The target is the flagellar biosynthesis repressor FlbT from Hyphomicrobiales.

Target sequence: MRLSLRAGERVYVNGAVLRVDRKVSLELLNDATFLLETHVLQAEAATTPLRQLYFAVQTILMEPANADDARTLCRSLQAGILATVTDPDIAEGVVGAGQLVETGRLIEALKLIRGLYPAEAALMAPAPQAGAVIPELTISSVESPVHPA

Starting nanobody, numbered sequentially along the chain: QVKLEESGGGSVQTGGSLRLTCAASGRYFSKFLVGWFRQAPGKEREFVSGISPSGGSTGYADSVKGRFTISRDNAKNTVDLQMNSLKPEDTAIYYCAADNGDDITENDFWYLYWGQGTQVTVSS

Computed backbone of the complex, before any changes:
Amino acid sequence: MRLSLRAGERVYVNGAVLRVDRKVSLELLNDATFLLETHVLQAEAATTPLRQLYFAVQTILMEPANADDARTLCRSLQAGILATVTDPDIAEGVVGAGQLVETGRLIEALKLIRGLYPAEAALMAPAPQAGAVIPELTISSVESPVHPA
Amino acid sequence: QVKLEESGGGSVQTGGSLRLTCAASGRYFSKFLVGWFRQAPGKEREFVSGISPSGGSTGYADSVKGRFTISRDNAKNTVDLQMNSLKPEDTAIYYCAADNGDDITENDFWYLYWGQGTQVTVSS
């Protein structure tokens, strides 16, 4: 497997953090646990159910000493999401991510969870007729019935 | 969630042009960056070009810079790759791929969705 890294970019590999000083291509000659820094979710950014699930899966990968606890947290978060979610794409994706985690395919699980973020964002967006129409109409249409020059 | 299909491949002489189209289904396609990759026989898959969700940022591999142009039409859910001044070395299967990351990446393993590929053959 090849990893392309830009100048200054960091990669986590089996507990080590590497930084490159110029653009490079690295070839992994055997299996290794790795994650690019740009794909690491900070704990402060785990503000939605799917991001919390992502963070738990990430912890399995990056913190071997805590992996069993992180897997237990993953199952708990997955169950909580499935009990409440109404979007079938999110439900199917969360089931698939759980299966990937159980078989040790952690990078694939992270990718699958991240791919659900647009659907999650759509569920959390304000209703269009309430937010988009009323403020605009109040400012432009309703408050100014006469068209000034 | 996103399905991708490439079209526009074919055979052309050296110096010729082709236009590849990546057509997507899915109402979130405008939130995804798109990359074109290619794989020649016996070689590893390599990055060709990429475009941000809005189309405001583009990237090109050095080997195609100045000859290829990537563009997108979010109303039609398409991304096009205009390939000019084609060379025999451009012969490959071309794949489009989509990802909801922040930046265009050359790392194919991170892309979420892939098309099945379209053959481009450039003869001498």

All structures and mutation effects described here come from computational prediction, and none has been measured.

The first variant combines Y28Q, F32D and F109A. In the binder's CDR1, Y28 and F32 rest against the target's P118, while F109 in CDR3 lies on the target's M1, L3, F34 and L36. If the binder takes on these mutations, its engagement with the target is expected to be severely impaired. The model finds no convincing pose, perhaps because two separate nonpolar patches lose their aromatic partners at once.

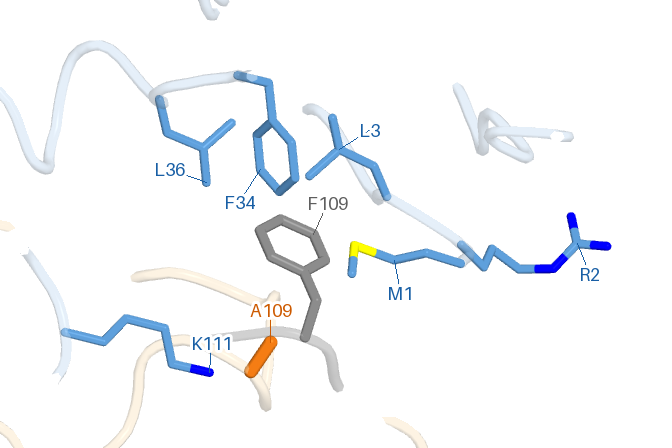
F109A beside the target's M1, L3, F34 and L36, with the old side chain in gray, the new one in orange and target residues in blue. In every panel, a dashed line is a polar contact in that particular model; the discussion ignores those that don't recur across predictions.

Next come F109N and W110Q. The binder's W110 touches the target's L35, K111 and R114 and hydrogen bonds to its H39. Per the prediction, the pair appears to compromise binding badly. N109 keeps only a backbone hydrogen bond to the target's K111, Q110 touches L36 and H39, and the salt bridge from binder D99 to target R114 disappears. Polar amides are probably poor cover for this largely hydrophobic surface.

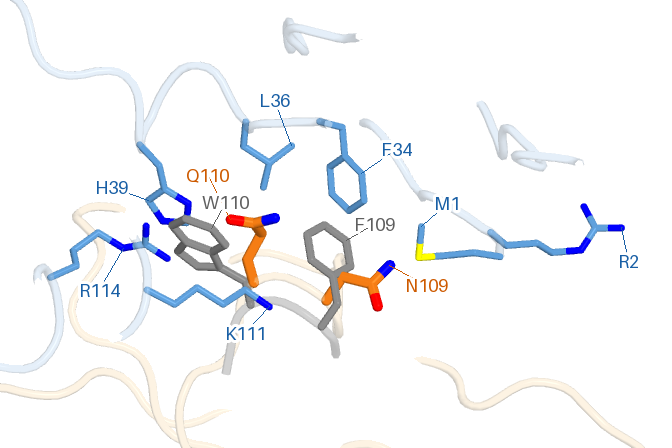
F109N and W110Q near the target's M1, F34, L36 and H39.

N100Y and G101S change neighboring CDR3 positions. N100 hydrogen bonds to the target's R114 through both side chain and backbone, and G101 only grazes it. By the model's reckoning, this variant is a stronger binder than the starting design, and it becomes the baseline. Y100 holds R114 with a backbone hydrogen bond and spreads across the target's Y117 and P118, while S101 makes no lasting contact. The broader ring is a plausible source of the gain, though the two mutations are not separated.

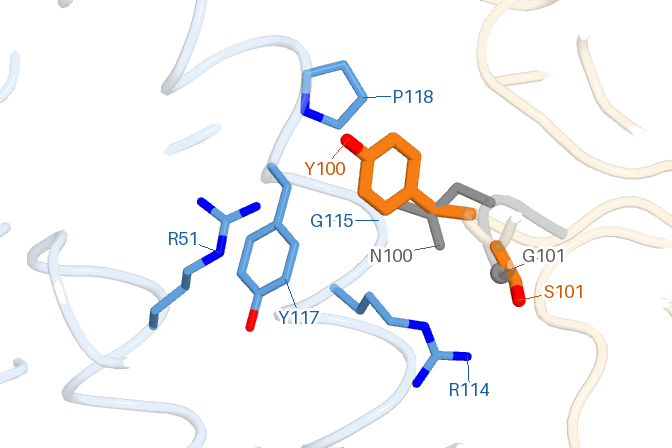
N100Y and G101S near the target's R114, Y117 and P118.

Another variant brings together P53A, W110F and L112M. P53, in CDR2, has no regular target contact, W110 hydrogen bonds to the target's H39, and the binder's L112 leans on the target's K111 and L112. The variant is predicted to show weaker binding than the baseline. F110 touches the target's F34, L36 and H39 but cannot donate the indole's hydrogen bond, and M112 reaches toward R114 and G115. Binder Y100 also loses its backbone bond to R114, so the rearrangement may cost more than it returns.

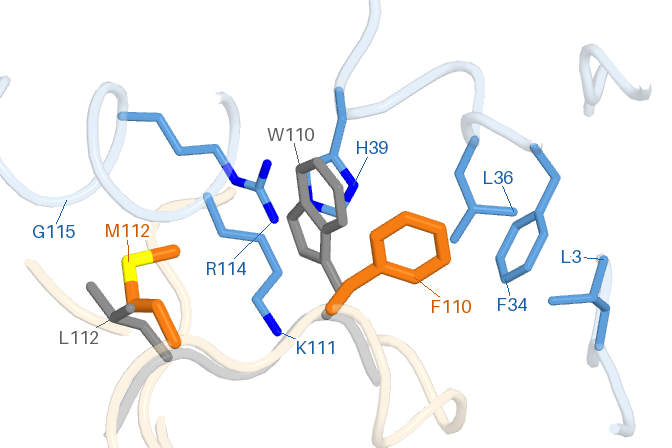
W110F and L112M among the target's F34, H39, K111 and R114.

W110F and L112M then appear without P53A, again replacing the side chains that meet the target's H39 and K111. Introduced into the baseline, they produce a large predicted loss in binding. The new residues sit as before, but binder F109 also loses the target's L3, and binder Y111 its backbone bond to K111. P53A thus seems to have softened the damage, although it has no steady contact to explain how.

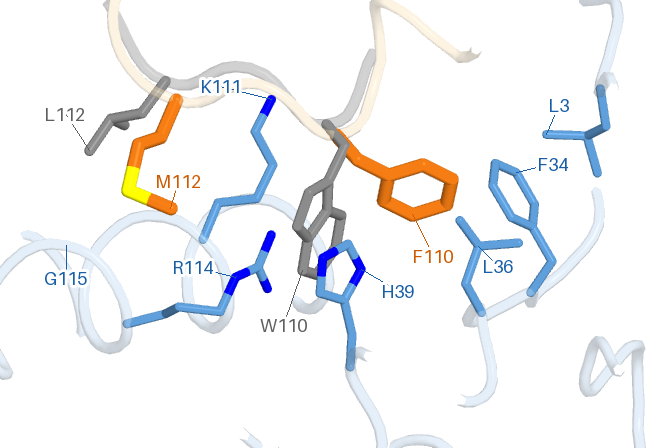
W110F and L112M with the target's L3, L36, H39 and K111.

F32I swaps the CDR1 ring that rests on the target's P118 for a branched side chain. It would seem that this leaves predicted affinity lower. I32 makes no consistent contact, and binder Y100 slips off the target's R114 and Y117. Flat rings stack well against proline, and this one may also help position Y100.

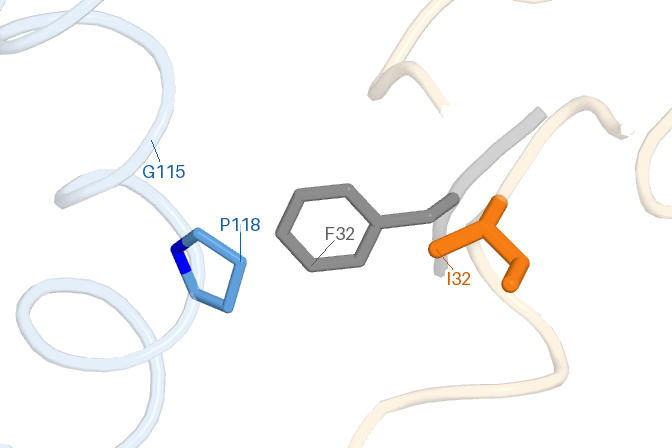
F32I beside the target's G115 and P118.

D103S and I104L sit in CDR3, where D103 forms a salt bridge with the target's R6 and I104 just brushes it. With both mutations, modelled engagement will likely be impaired. L104 gains a backbone hydrogen bond to R6, but S103 hardly reaches the arginine. The new bond probably fails to make up for the lost charge pair.

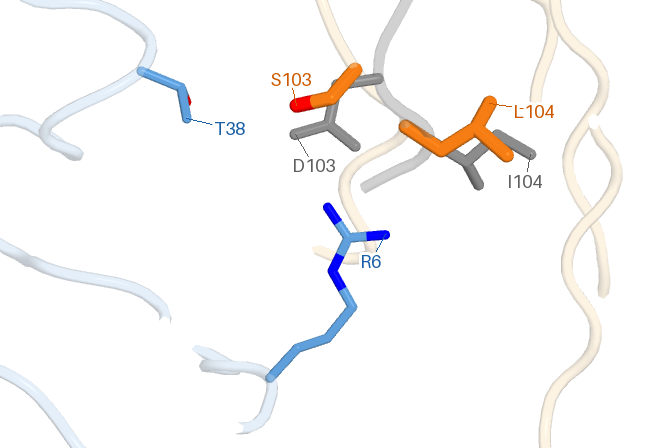
D103S and I104L near the target's R6 and T38.

D99K, D103E and L112P alter the binder's salt bridges to the target's R114 and R6, along with the leucine lying against its K111. In the model, the combination appears to compromise binding severely. No reliable pose emerges. Lysine would put a positive charge next to R114, and proline could distort CDR3, but the blame cannot be divided here.

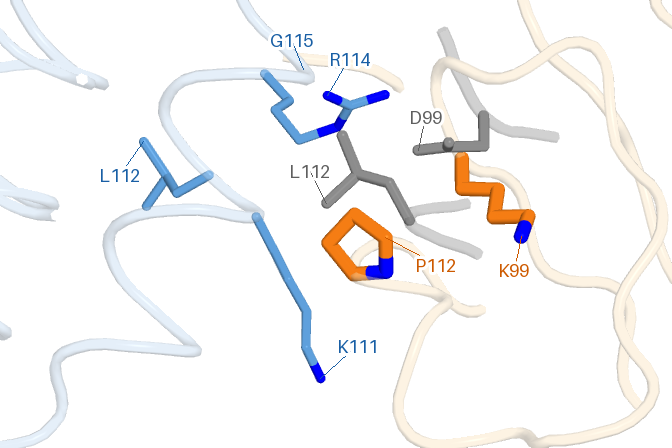
L112P and D99K with the target's K111, L112 and R114.

F109L and L112Q replace the ring on the target's M1, L3, F34 and L36 and the leucine against its K111 and L112. By the model's reckoning, this is a much weaker binder than the baseline. L109 covers only M1 and F34, Q112 keeps only K111, and binder W110 loses its hydrogen bond to H39. Thinning the nonpolar contact on both sides of W110 may be the trouble.

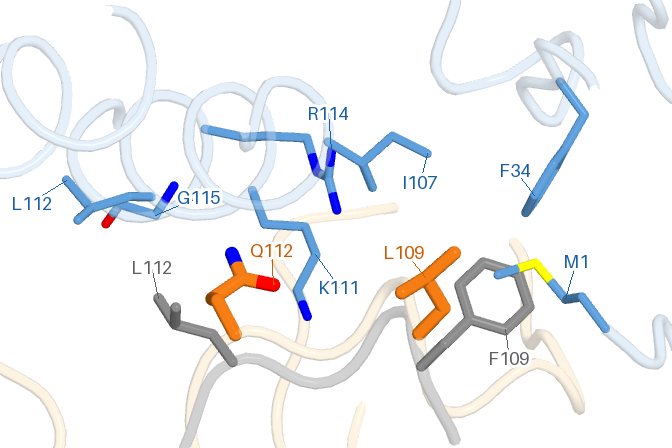
F109L and L112Q near the target's M1, F34, K111 and L112.

Y100F removes just the hydroxyl from the binder ring lying across the target's R114, Y117 and P118. This variant is predicted to bind more weakly than the baseline. F100 keeps all of those contacts, so they do not explain the result, but the hydroxyl seems to contribute something.

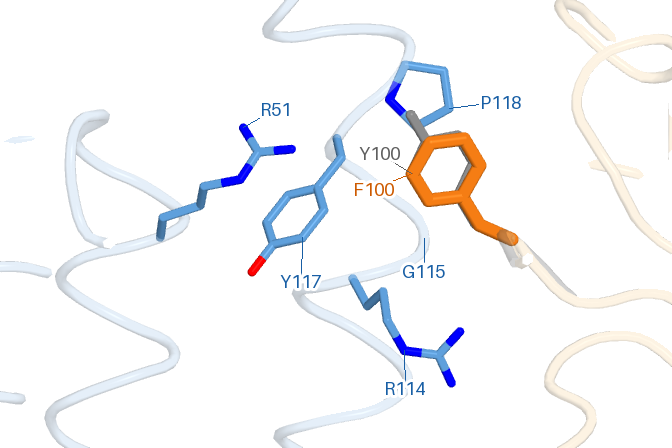
Y100F among the target's R51, R114, Y117 and P118.

The next variant carries Y28D, D99V and L112Y. Binder Y28 covers the target's P118, A119 and A122, D99 pairs with its R114, and L112 meets its K111. Together, the mutations produce a steep predicted loss in binding. The model cannot settle on a pose. A charge facing a nonpolar patch, a missing salt bridge and added bulk could each play a part.

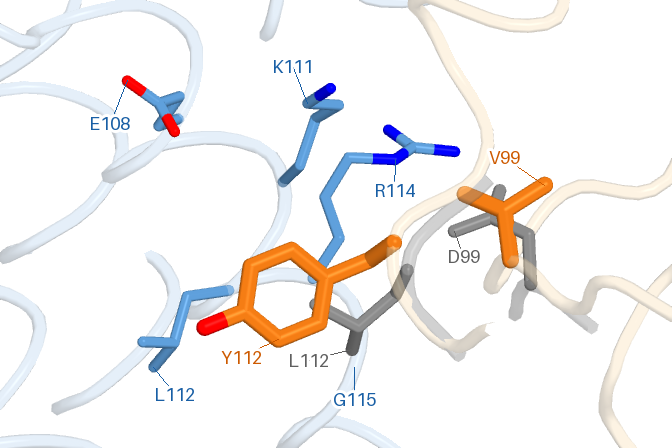
L112Y and D99V near the target's K111, L112 and R114.

D99K and L112Q again change the binder's partners for the target's R114 and K111. It would seem that they leave predicted affinity far lower. There is no dependable pose, this time without any proline, which keeps suspicion on the charge reversal but does not clear L112Q.

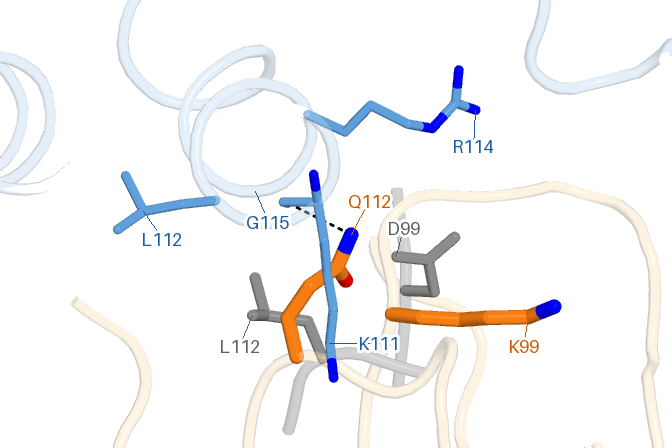
L112Q and D99K with the target's K111, R114 and G115.

K31D, F109I and W110F follow. K31, in CDR1, touches the target's P118, F109 covers its patch around M1, and W110 lies between its H39, I107 and K111. If the binder takes on all three, engagement is expected to be enhanced, and this becomes the baseline. D31 still touches P118, I109 holds M1 and F34, and F110 meets F34, L36, H39 and I107 while its backbone bonds to R114. Binder D103 also picks up the target's T38.

W110F fared poorly alongside L112M, so its neighbors seem to matter. The smaller pair at 109 and 110 may fit well together, and D31 may suit a target face rich in arginine and lysine, but no single mutation can take the credit.

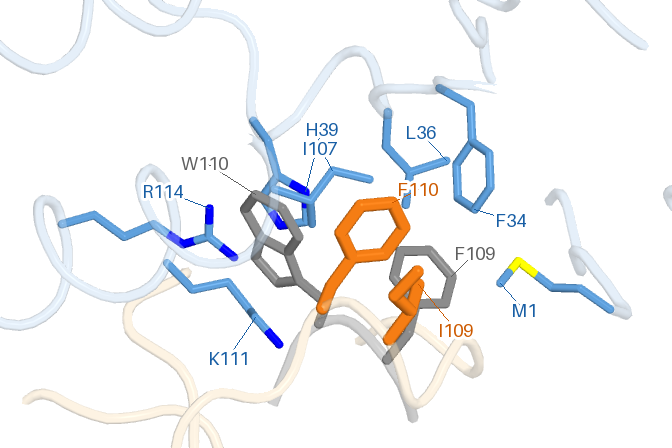
W110F and F109I against the target's M1, F34, L36, H39 and I107.

D99I, on its own, replaces the binder aspartate paired with the target's R114. Per the prediction, it appears to compromise binding drastically. No credible pose remains. Lysine and valine gave the same picture in combinations, and all three lack the negative charge, so the salt bridge is probably central to the interface.

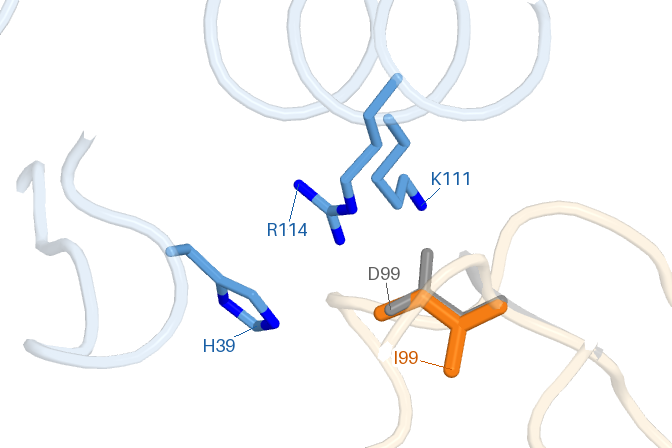
D99I laid onto the baseline's pose, near the target's H39, K111 and R114.

L33A shortens a CDR1 residue that has no steady contact with the target. By the model's reckoning, the variant is a stronger binder, and it takes over as the baseline. A33 makes no contact either, but binder D99 now touches and hydrogen bonds to the target's H39. Binder Y28 shifts from the target's A119 to A121, and binder R27 gives up salt bridges to D87 and D89. The effect looks indirect, perhaps from giving the loops room to settle.

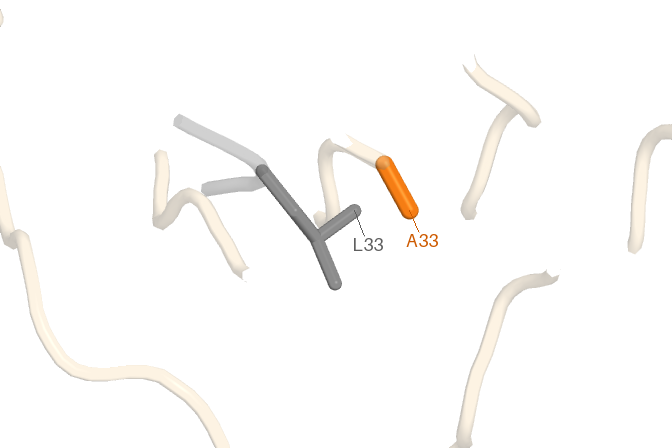
L33A, with no target residue close enough to be drawn.

Y28I, E106D and I109W touch three separate sites. Binder Y28 lies on the target's P118, A121 and A122, E106 forms a salt bridge with its K23, and I109 meets its M1. The variant is expected to show far weaker binding than the baseline. W109 adds the target's F34 and I107, but I28 loses its hold and the shorter D106 no longer reaches K23. Extra bulk at 109 apparently cannot offset those losses, and may itself crowd the loop.

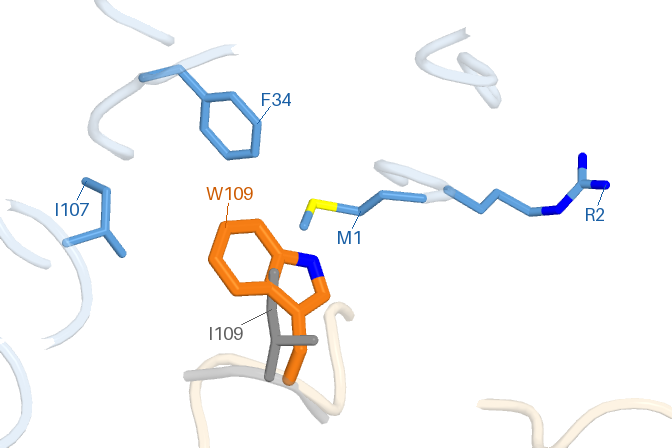
I109W beside the target's M1, F34 and I107.

Y100N comes paired with N107Y. Binder Y100 now hydrogen bonds to the target's R51 as well as covering R114, Y117 and P118, and N107 sits against the target's L3 and S4. Introduced into the baseline, the pair produces a large predicted loss in binding. N100 lets go of R51 and Y117, Y107 extends to L36, and the whole pose shifts. Both the missing ring at 100 and the added one at 107 could be responsible.

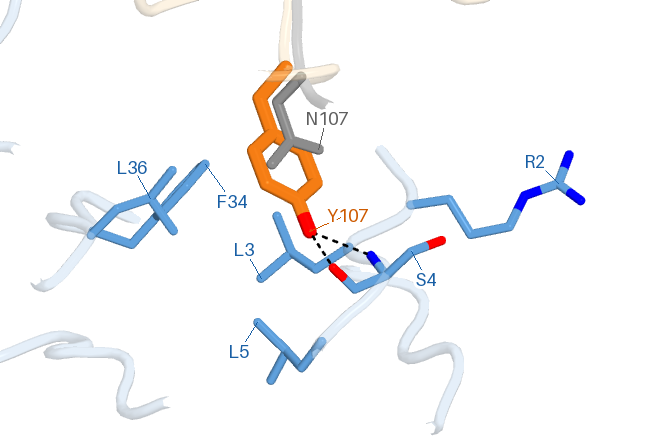
N107Y near the target's L3, S4 and L36.

S101A, I104Q and I109E all fall in CDR3. S101 by now hydrogen bonds to the target's T38, I104 lies along its R6, and I109 touches its M1. It would seem that these mutations leave predicted affinity much lower. A101 touches T38 without the side-chain bond, Q104 only skims R6, and E109 stays against M1. A carboxylate on that nonpolar patch is likely costly, though the other two changes may contribute.

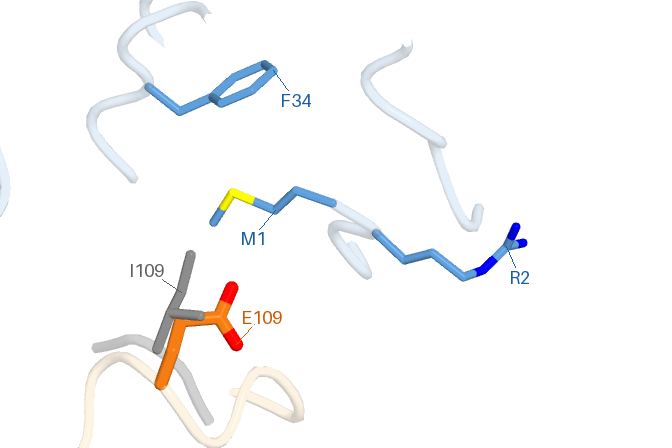
I109E beside the target's M1, R2 and F34.

The best design overall is the L33A variant, which also carries K31D, N100Y, G101S, F109I and W110F. It is predicted to bind far better than the starting nanobody, with a confidently modelled interface.

Final sequence: QVKLEESGGGSVQTGGSLRLTCAASGRYFSDFAVGWFRQAPGKEREFVSGISPSGGSTGYADSVKGRFTISRDNAKNTVDLQMNSLKPEDTAIYYCAADYSDDITENDIFYLYWGQGTQVTVSS

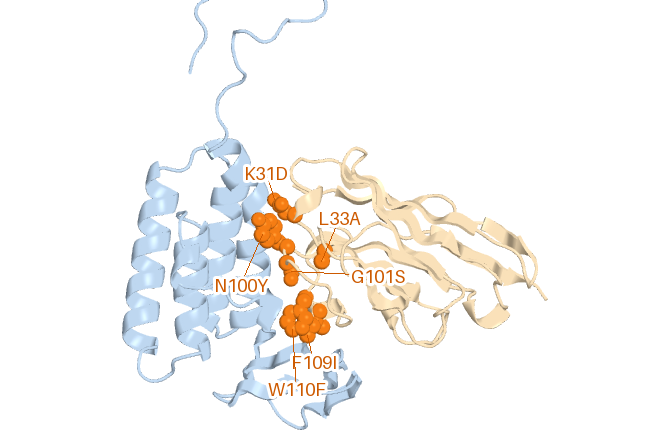
The final complex, with the target in pale blue, the binder in pale orange and side chains that differ from the start as orange spheres.

Against FlbT, the predictions favor a binder that works mainly through CDR3. The clearest requirement is an acidic residue at 99, with aspartate meeting the target's R114 and H39. Tyrosine is preferred at 100, where its ring covers R114, Y117 and P118 and its hydroxyl can reach R51. The best design also keeps D103 and E106 paired with the target's R6 and K23, and the small polar S101 and N107 bonded to its T38 and S4.

Binder positions 109 and 110 favor hydrophobic side chains for the surface around the target's M1, L3, F34 and L36, with isoleucine and phenylalanine doing best in the company of D31. In CDR1, the model favors aromatic rings at 28 and 32 against the target's P118, and a small residue at 33.

The predictions argue against removing the charge at 99, putting polar or charged residues at 109 and 110, and giving up the CDR1 rings. Leucine is also the safer choice at binder position 112, since every variant that replaced it fared worse, although it was never changed alone.